# Fitting a nanobody to a Lar family protein

A tryptophan on a beta strand offers its broad aromatic ring to an approaching binder. It belongs to our target, a Lar family restriction alleviation protein from Enterobacteriaceae.

Target sequence: MKQSDLPRCPECGNMPEYSLKPNHLGWVWGGIRCPYDHYSVKLNGPASSRAKAEETLAPQWVELVEKVNQEKSA

Starting nanobody, 117 residues: QLQLVESGGGLVQAGGSMRLSCAASGSISGYVLGWHRQAPGKQRELVAAIDDDDGKVDDSVKGRFTISRDNTKNTVYLQMNSLKVEDTAVYYCARIWDYYSDSAAYWGQGTQVTVSS

Predicted starting complex, target first:
Amino acid sequence: MKQSDLPRCPECGNMPEYSLKPNHLGWVWGGIRCPYDHYSVKLNGPASSRAKAEETLAPQWVELVEKVNQEKSA
Amino acid sequence: QLQLVESGGGLVQAGGSMRLSCAASGSISGYVLGWHRQAPGKQRELVAAIDDDDGKVDDSVKGRFTISRDNTKNTVYLQMNSLKVEDTAVYYCARIWDYYSDSAAYWGQGTQVTVSS
Repeated sequence: MKQSDLPRCPECGNMPEYSLKPNHLGWVWGGIRCPYDHYSVKLNGPASSRAKAEETLAPQWVELVEKVNQEKSA
Repeated sequence: QLQLVESGGGLVQAGGSMRLSCAASGSISGYVLGWHRQAPGKQRELVAAIDDDDGKVDDSVKGRFTISRDNTKNTVYLQMNSLKVEDTAVYYCARIWDYYSDSAAYWGQGTQVTVSS
């Protein structure tokens, strides 16, 4: 999922960002974060590529945003 | 805590082959496991890593080393072919679970690999 297609931060409404860093084997570390650090999700371990990292993280960010929005409406 | 025990090292002549084993105390499914090595006077370096789907090796050993796993035996393997004297090191298997981690949460004794000319 492209960064621009990710749900906005449920606190500030800003577009979240992939914050990803490869190591020398091409294994990727990092997460998705709000620019103001209101919310983030992180990989539990490194991903084998940037594409795999994004595939793993995007659903986690979507679930986080949905959970936060549910808590706001309760 | 997942415990990992390295084995399979020894003495081998240059050009030879050797397979290292990393036996886990429990299921390795869902983990990233890595092989690191430390040559005398050098820093420990990650040379291969594997998750449930993919394994990758460092460019310096590409084409010579292969990482694989057997989840039914809870074991990860490092197949080393066309060994060179510069591959001489203590080899460590470790779980990689930290966001910043080239480093492991736990290091075992390792297994010595010595490549003679």

Every structure and binding outcome here comes from computation, with nothing measured. Numbering is sequential along each chain, not by antibody convention. All changes are to the binder, whose three recognition loops are called CDRs, and each variant is compared with the baseline, the best design so far.

## I50V

Binder Ile50, in CDR2, only grazes target Trp27. True or false: I50V would outperform the baseline?

Prediction: False, the two would roughly tie.

Valine grazes the same ring, so the missing methyl group probably matters little. Binder Tyr99 gains contact with target Lys21, but the baseline stays.

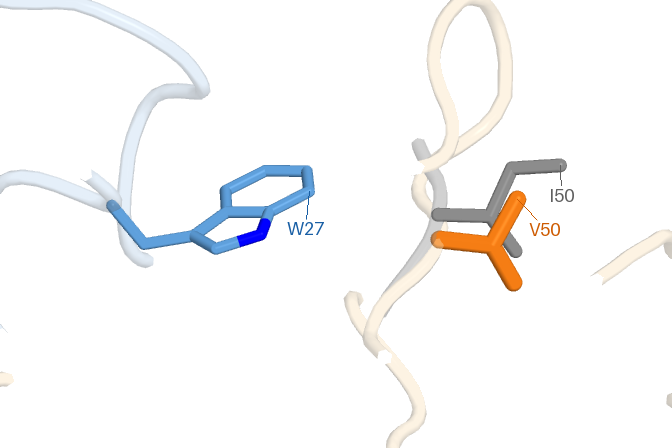
I50V beside Trp27, with the old side chain gray, the new one orange and target residues blue. The close-ups each come from a single predicted structure, whose polar contacts are dashed; the text goes by what most predictions agree on, which may be fewer bonds.

## V32I and D58E

Binder Val32, in CDR1, rests against target Trp27 and Pro46. In CDR2, Asp58 touches target His24 and Leu25, hydrogen bonding to the histidine. How should V32I with D58E rank?

Prediction: Below the baseline.

No reliable binding arrangement emerges. Both changes add a carbon while preserving chemistry, suggesting crowding, though either could be responsible.

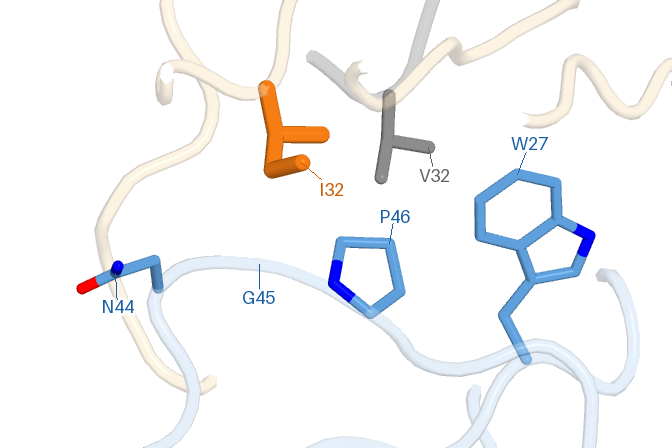
V32I near target Trp27 and Pro46.

## V32T

Threonine resembles binder Val32 in shape, but brings a hydroxyl to the position touching target Trp27 and Pro46. What's the likely effect of V32T?

Prediction: Likely a loss in binding.

The binder's placement becomes uncertain. A hydroxyl probably gains too little from these rings to repay the cost of leaving water.

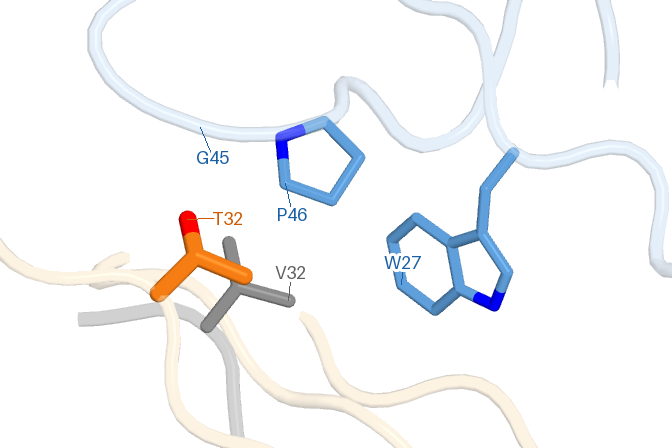
V32T near target Trp27, Gly45 and Pro46.

## D54W and Y99H

Binder Asp54, in CDR2, hydrogen bonds to target Ser48, while Tyr99, in CDR3, leans on target Trp29. Would you expect D54W with Y99H to destabilise the complex?

Prediction: Yes, it is likely destabilised.

The new contacts are unclear. Losing the carboxylate beside the serine could hurt, as could substituting histidine's smaller, more polar ring.

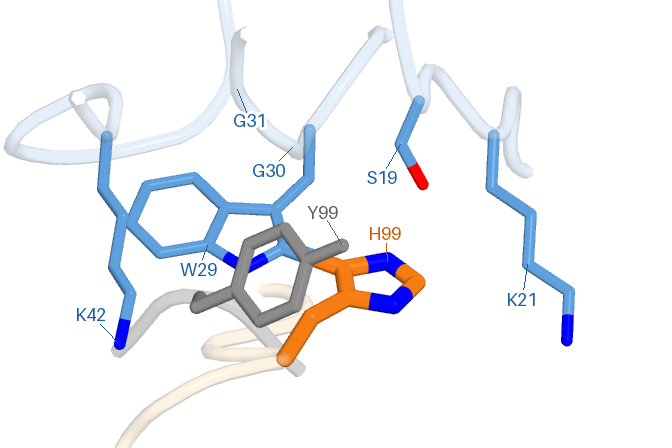
Y99H near target Lys21, Trp29 and Lys42.

## I96L and Y100M

In CDR3, Ile96 sits against target Pro46, and Tyr100 brushes target Trp29. Plainly, does I96L with Y100M help or harm binding?

Prediction: It helps, and both changes enter the baseline.

Leu96 keeps the proline contact, Met100 finds no consistent partner, and binder Tyr99 stops packing against target Trp29. These contacts don't explain the gain, and neither change can be credited alone.

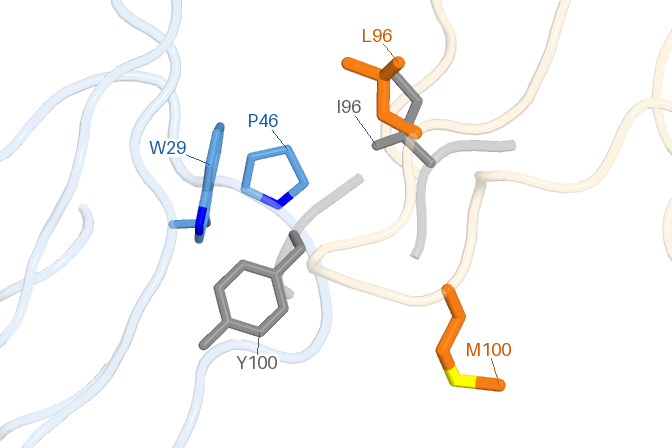
I96L and Y100M with target Trp29 and Pro46.

## D54W and D98F

Binder Asp54 hydrogen bonds to target Ser48, and Asp98, in CDR3, lies against target Trp29. Would you expect D54W with D98F to loosen the binder's hold?

Prediction: Yes, it loosens greatly.

The binder cannot be placed reliably. Large aromatics may not fit where small, charged side chains sit. Both D54W variants lose, but neither isolates that change.

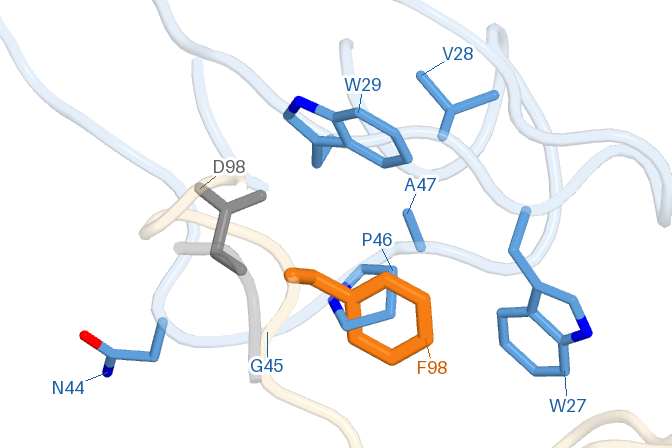
D98F overlaid on the earlier design's pose, near target Trp27, Trp29 and Pro46.

## L96F

Binder Leu96 meets target Pro46. True or false: L96F would outperform the baseline?

Prediction: False, it would fall far short.

No convincing complex emerges. Aromatic rings often pair well with proline, but phenylalanine may be too bulky and rigid for this space.

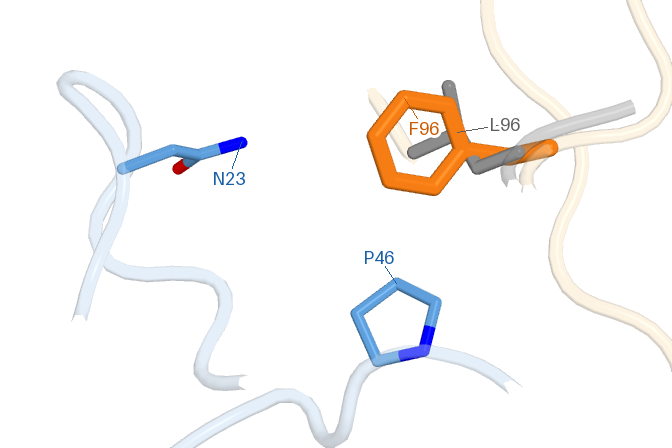
L96F overlaid on the earlier design's pose, near target Asn23 and Pro46.

## D58E and D98W

Binder Asp58 touches target His24 and Leu25, while binder Asp98 touches target Trp29. How should D58E with D98W rank?

Prediction: Below the baseline.

The binding geometry is unresolved. Both replacements are larger than aspartate, so either might crowd its neighbours.

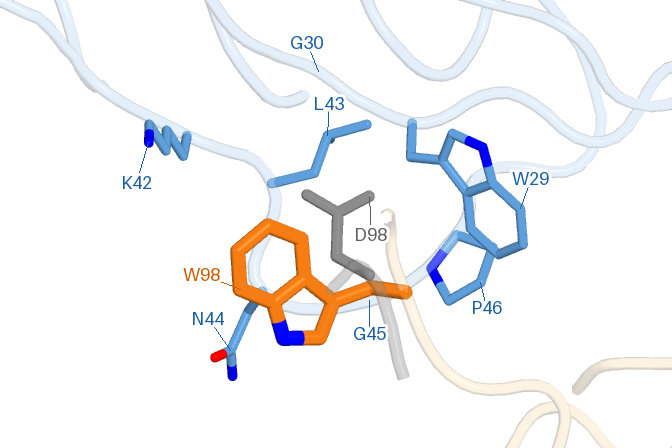
D98W near target Trp29, Lys42 and Asn44.

## A49P

Binder Ala49, in CDR2, nestles against target Trp27. What's the likely effect of A49P?

Prediction: Likely a large loss in binding.

There is no dependable pose to inspect. Proline restricts the backbone and removes its amide hydrogen, which may distort the binder surface supporting the tryptophan.

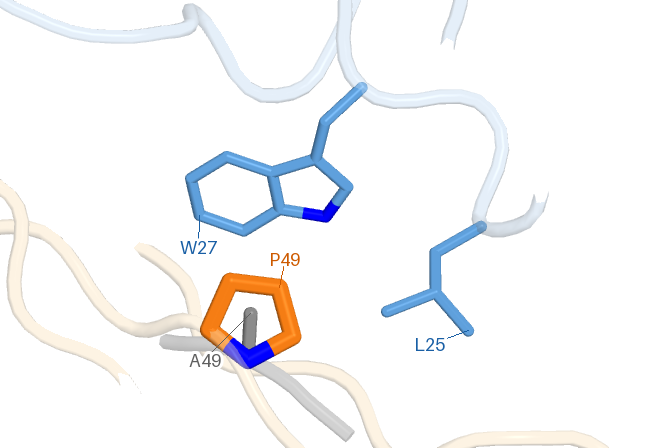
A49P near target Leu25 and Trp27.

## W97P

Binder Trp97, in CDR3, makes no lasting contact with the target. Would you expect W97P to destabilise the complex?

Prediction: No, it is likely stabilised, and W97P joins the baseline.

Pro97 forms a backbone hydrogen bond to target Trp29, while binder Asp53 loses its salt bridge to target Lys52. Proline's backbone can only accept such a bond, so its ring may help by holding the loop with the carbonyl suitably aimed.

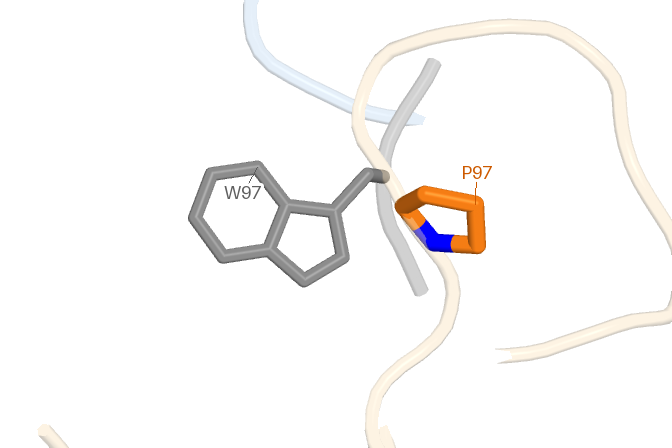
W97P, with no target residue close enough to draw.

## D58Y and Y99L

Binder Asp58 hydrogen bonds to target His24 and touches neighbouring Leu25. Binder Tyr99 now makes a backbone hydrogen bond to target Trp29. Plainly, does D58Y with Y99L help or harm binding?

Prediction: It harms binding badly.

No trustworthy arrangement appears. Leucine could in principle keep a backbone bond, so tyrosine's bulk at 58 is a plausible cause, though it is untested alone.

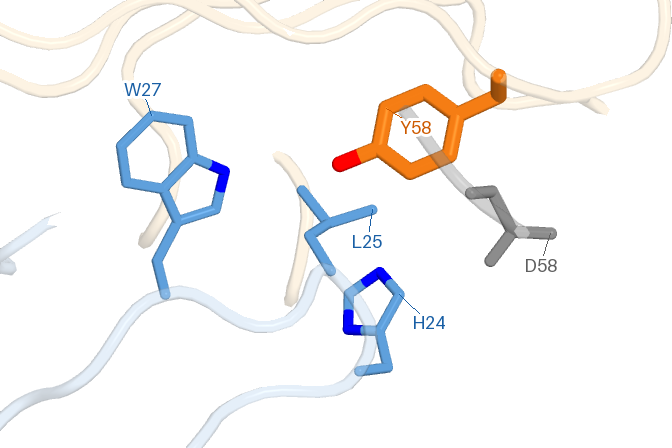
D58Y near target His24, Leu25 and Trp27.

## I50V and Y99E

Binder Ile50 still skims target Trp27, and binder Tyr99 has its backbone bond to target Trp29. Would you expect I50V with Y99E to loosen the hold?

Prediction: No, it tightens, and both changes are carried forward.

Val50 remains peripheral, while Glu99 trades the backbone bond for a salt bridge to target Lys42. Since I50V alone makes little difference to the starting design, this charge pairing is the likelier source of the gain.

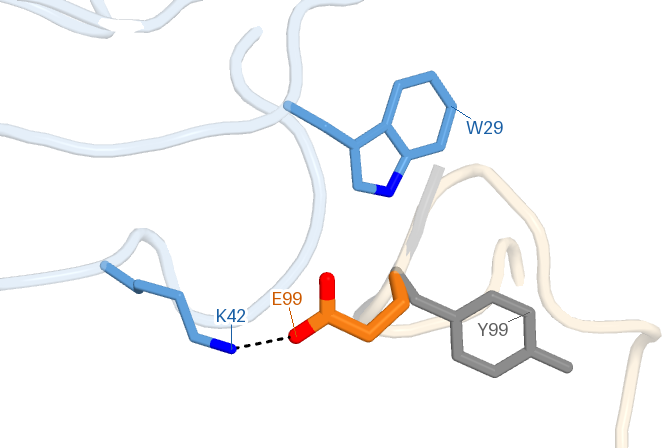
Y99E with target Trp29 and Lys42.

## V32L

Binder Val32 still contacts target Trp27 and Pro46. True or false: V32L would outperform the baseline?

Prediction: False, it would underperform.

Leu32 keeps both partners. Binder Leu46 gains contact with target His24, binder Asp54 a salt bridge to target Lys52, and binder Asp98 a backbone bond to target Trp29. However, binder Leu96 leaves target Pro46, suggesting that the longer side chain disturbs packing worth more than these additions.

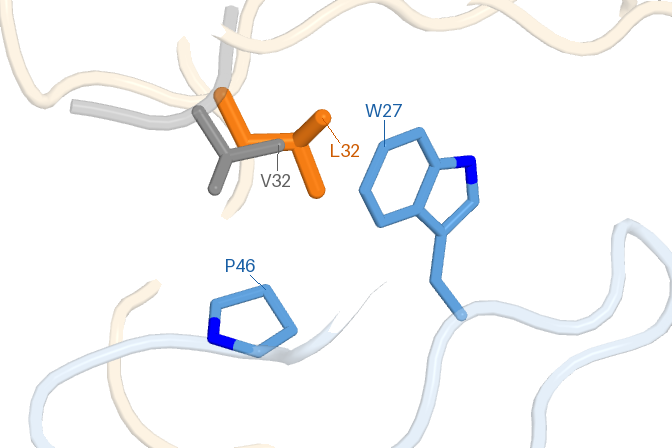
V32L with target Trp27 and Pro46.

## V32W

This change puts the largest side chain where binder Val32 meets target Trp27 and Pro46. How should V32W rank?

Prediction: Far below the baseline.

The nanobody finds no well-defined position. Ring stacking needs room, which this spot probably lacks.

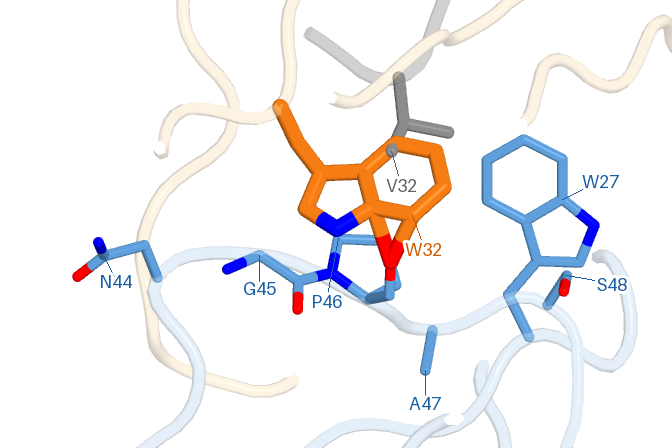
V32W near target Trp27, Pro46 and Ser48.

## V32W and M100I

Binder Val32 touches target Trp27 and Pro46, and binder Met100 now lies against target Lys21, Asn23 and Trp29. What's the likely effect of V32W with M100I?

Prediction: Likely a large loss in binding.

The interface cannot be modelled with confidence. V32W alone causes a large predicted loss, so this says little about isoleucine except that it offers no rescue.

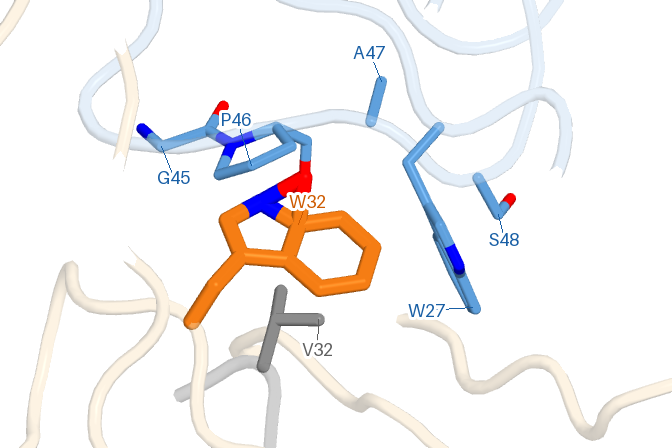
V32W from the paired variant, near target Trp27, Gly45 and Pro46.

## L96R

Binder Leu96 now contacts both Trp29 and Pro46 on the target. Would you expect L96R to destabilise the complex?

Prediction: Yes, likely severely.

No credible bound pose results. Arginine is long and charged, probably a poor match for a snug, nonpolar space.

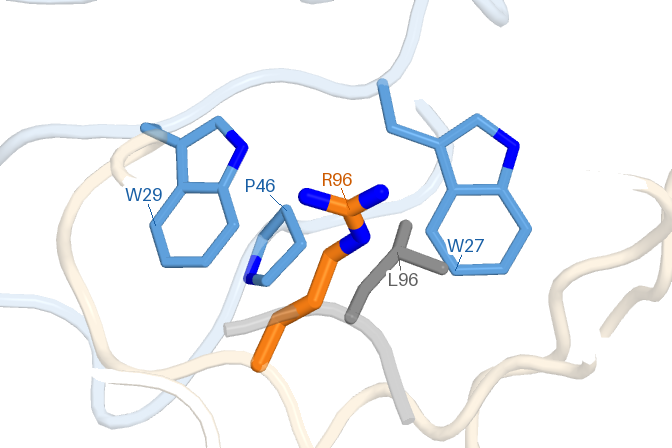
L96R near target Trp27, Trp29 and Pro46.

## The resulting design

The best design combines I50V, I96L, W97P, Y99E and Y100M. It is predicted to bind far better than the start, with moderate confidence in its interface.

Final sequence: QLQLVESGGGLVQAGGSMRLSCAASGSISGYVLGWHRQAPGKQRELVAAVDDDDGKVDDSVKGRFTISRDNTKNTVYLQMNSLKVEDTAVYYCARLPDEMSDSAAYWGQGTQVTVSS

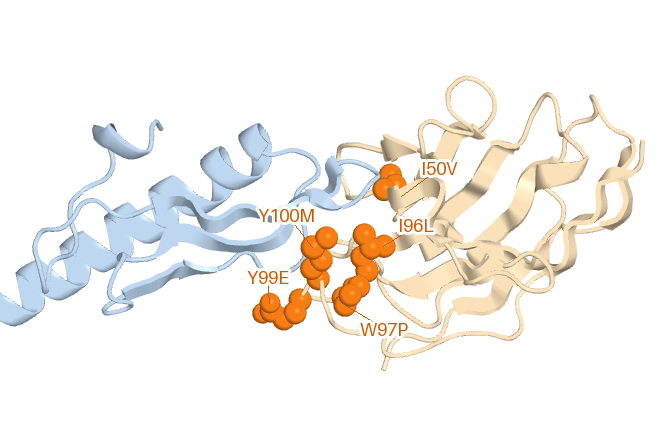
The final complex, with the target pale blue, the binder pale orange and changed side chains as orange spheres.

## What this target wants

The predictions favor compact, nonpolar packing around target Trp27, Trp29 and Pro46. On the binder, that means valine at 32, alanine at 49 and an aliphatic residue such as leucine at 96. Proline suits 97, where the backbone bonds to target Trp29, and flexible Met100 lies against the same tryptophan.

Polar contacts surround this core. The favored design pairs Glu99 with target Lys42 and keeps Asp54 at target Ser48 and Asp58 beside target Leu25, though those aspartates are only tested in paired changes. Binder Leu46, Asp51 and Lys56 also contact the target's His24 to Trp27 stretch, but are never varied.

The predictions argue against extra bulk or polarity at binder position 32, proline at 49, phenylalanine or arginine at 96 and, more tentatively, larger residues at 54, 58 and 98. They favor a close fit at the centre and a complementary charge at the edge.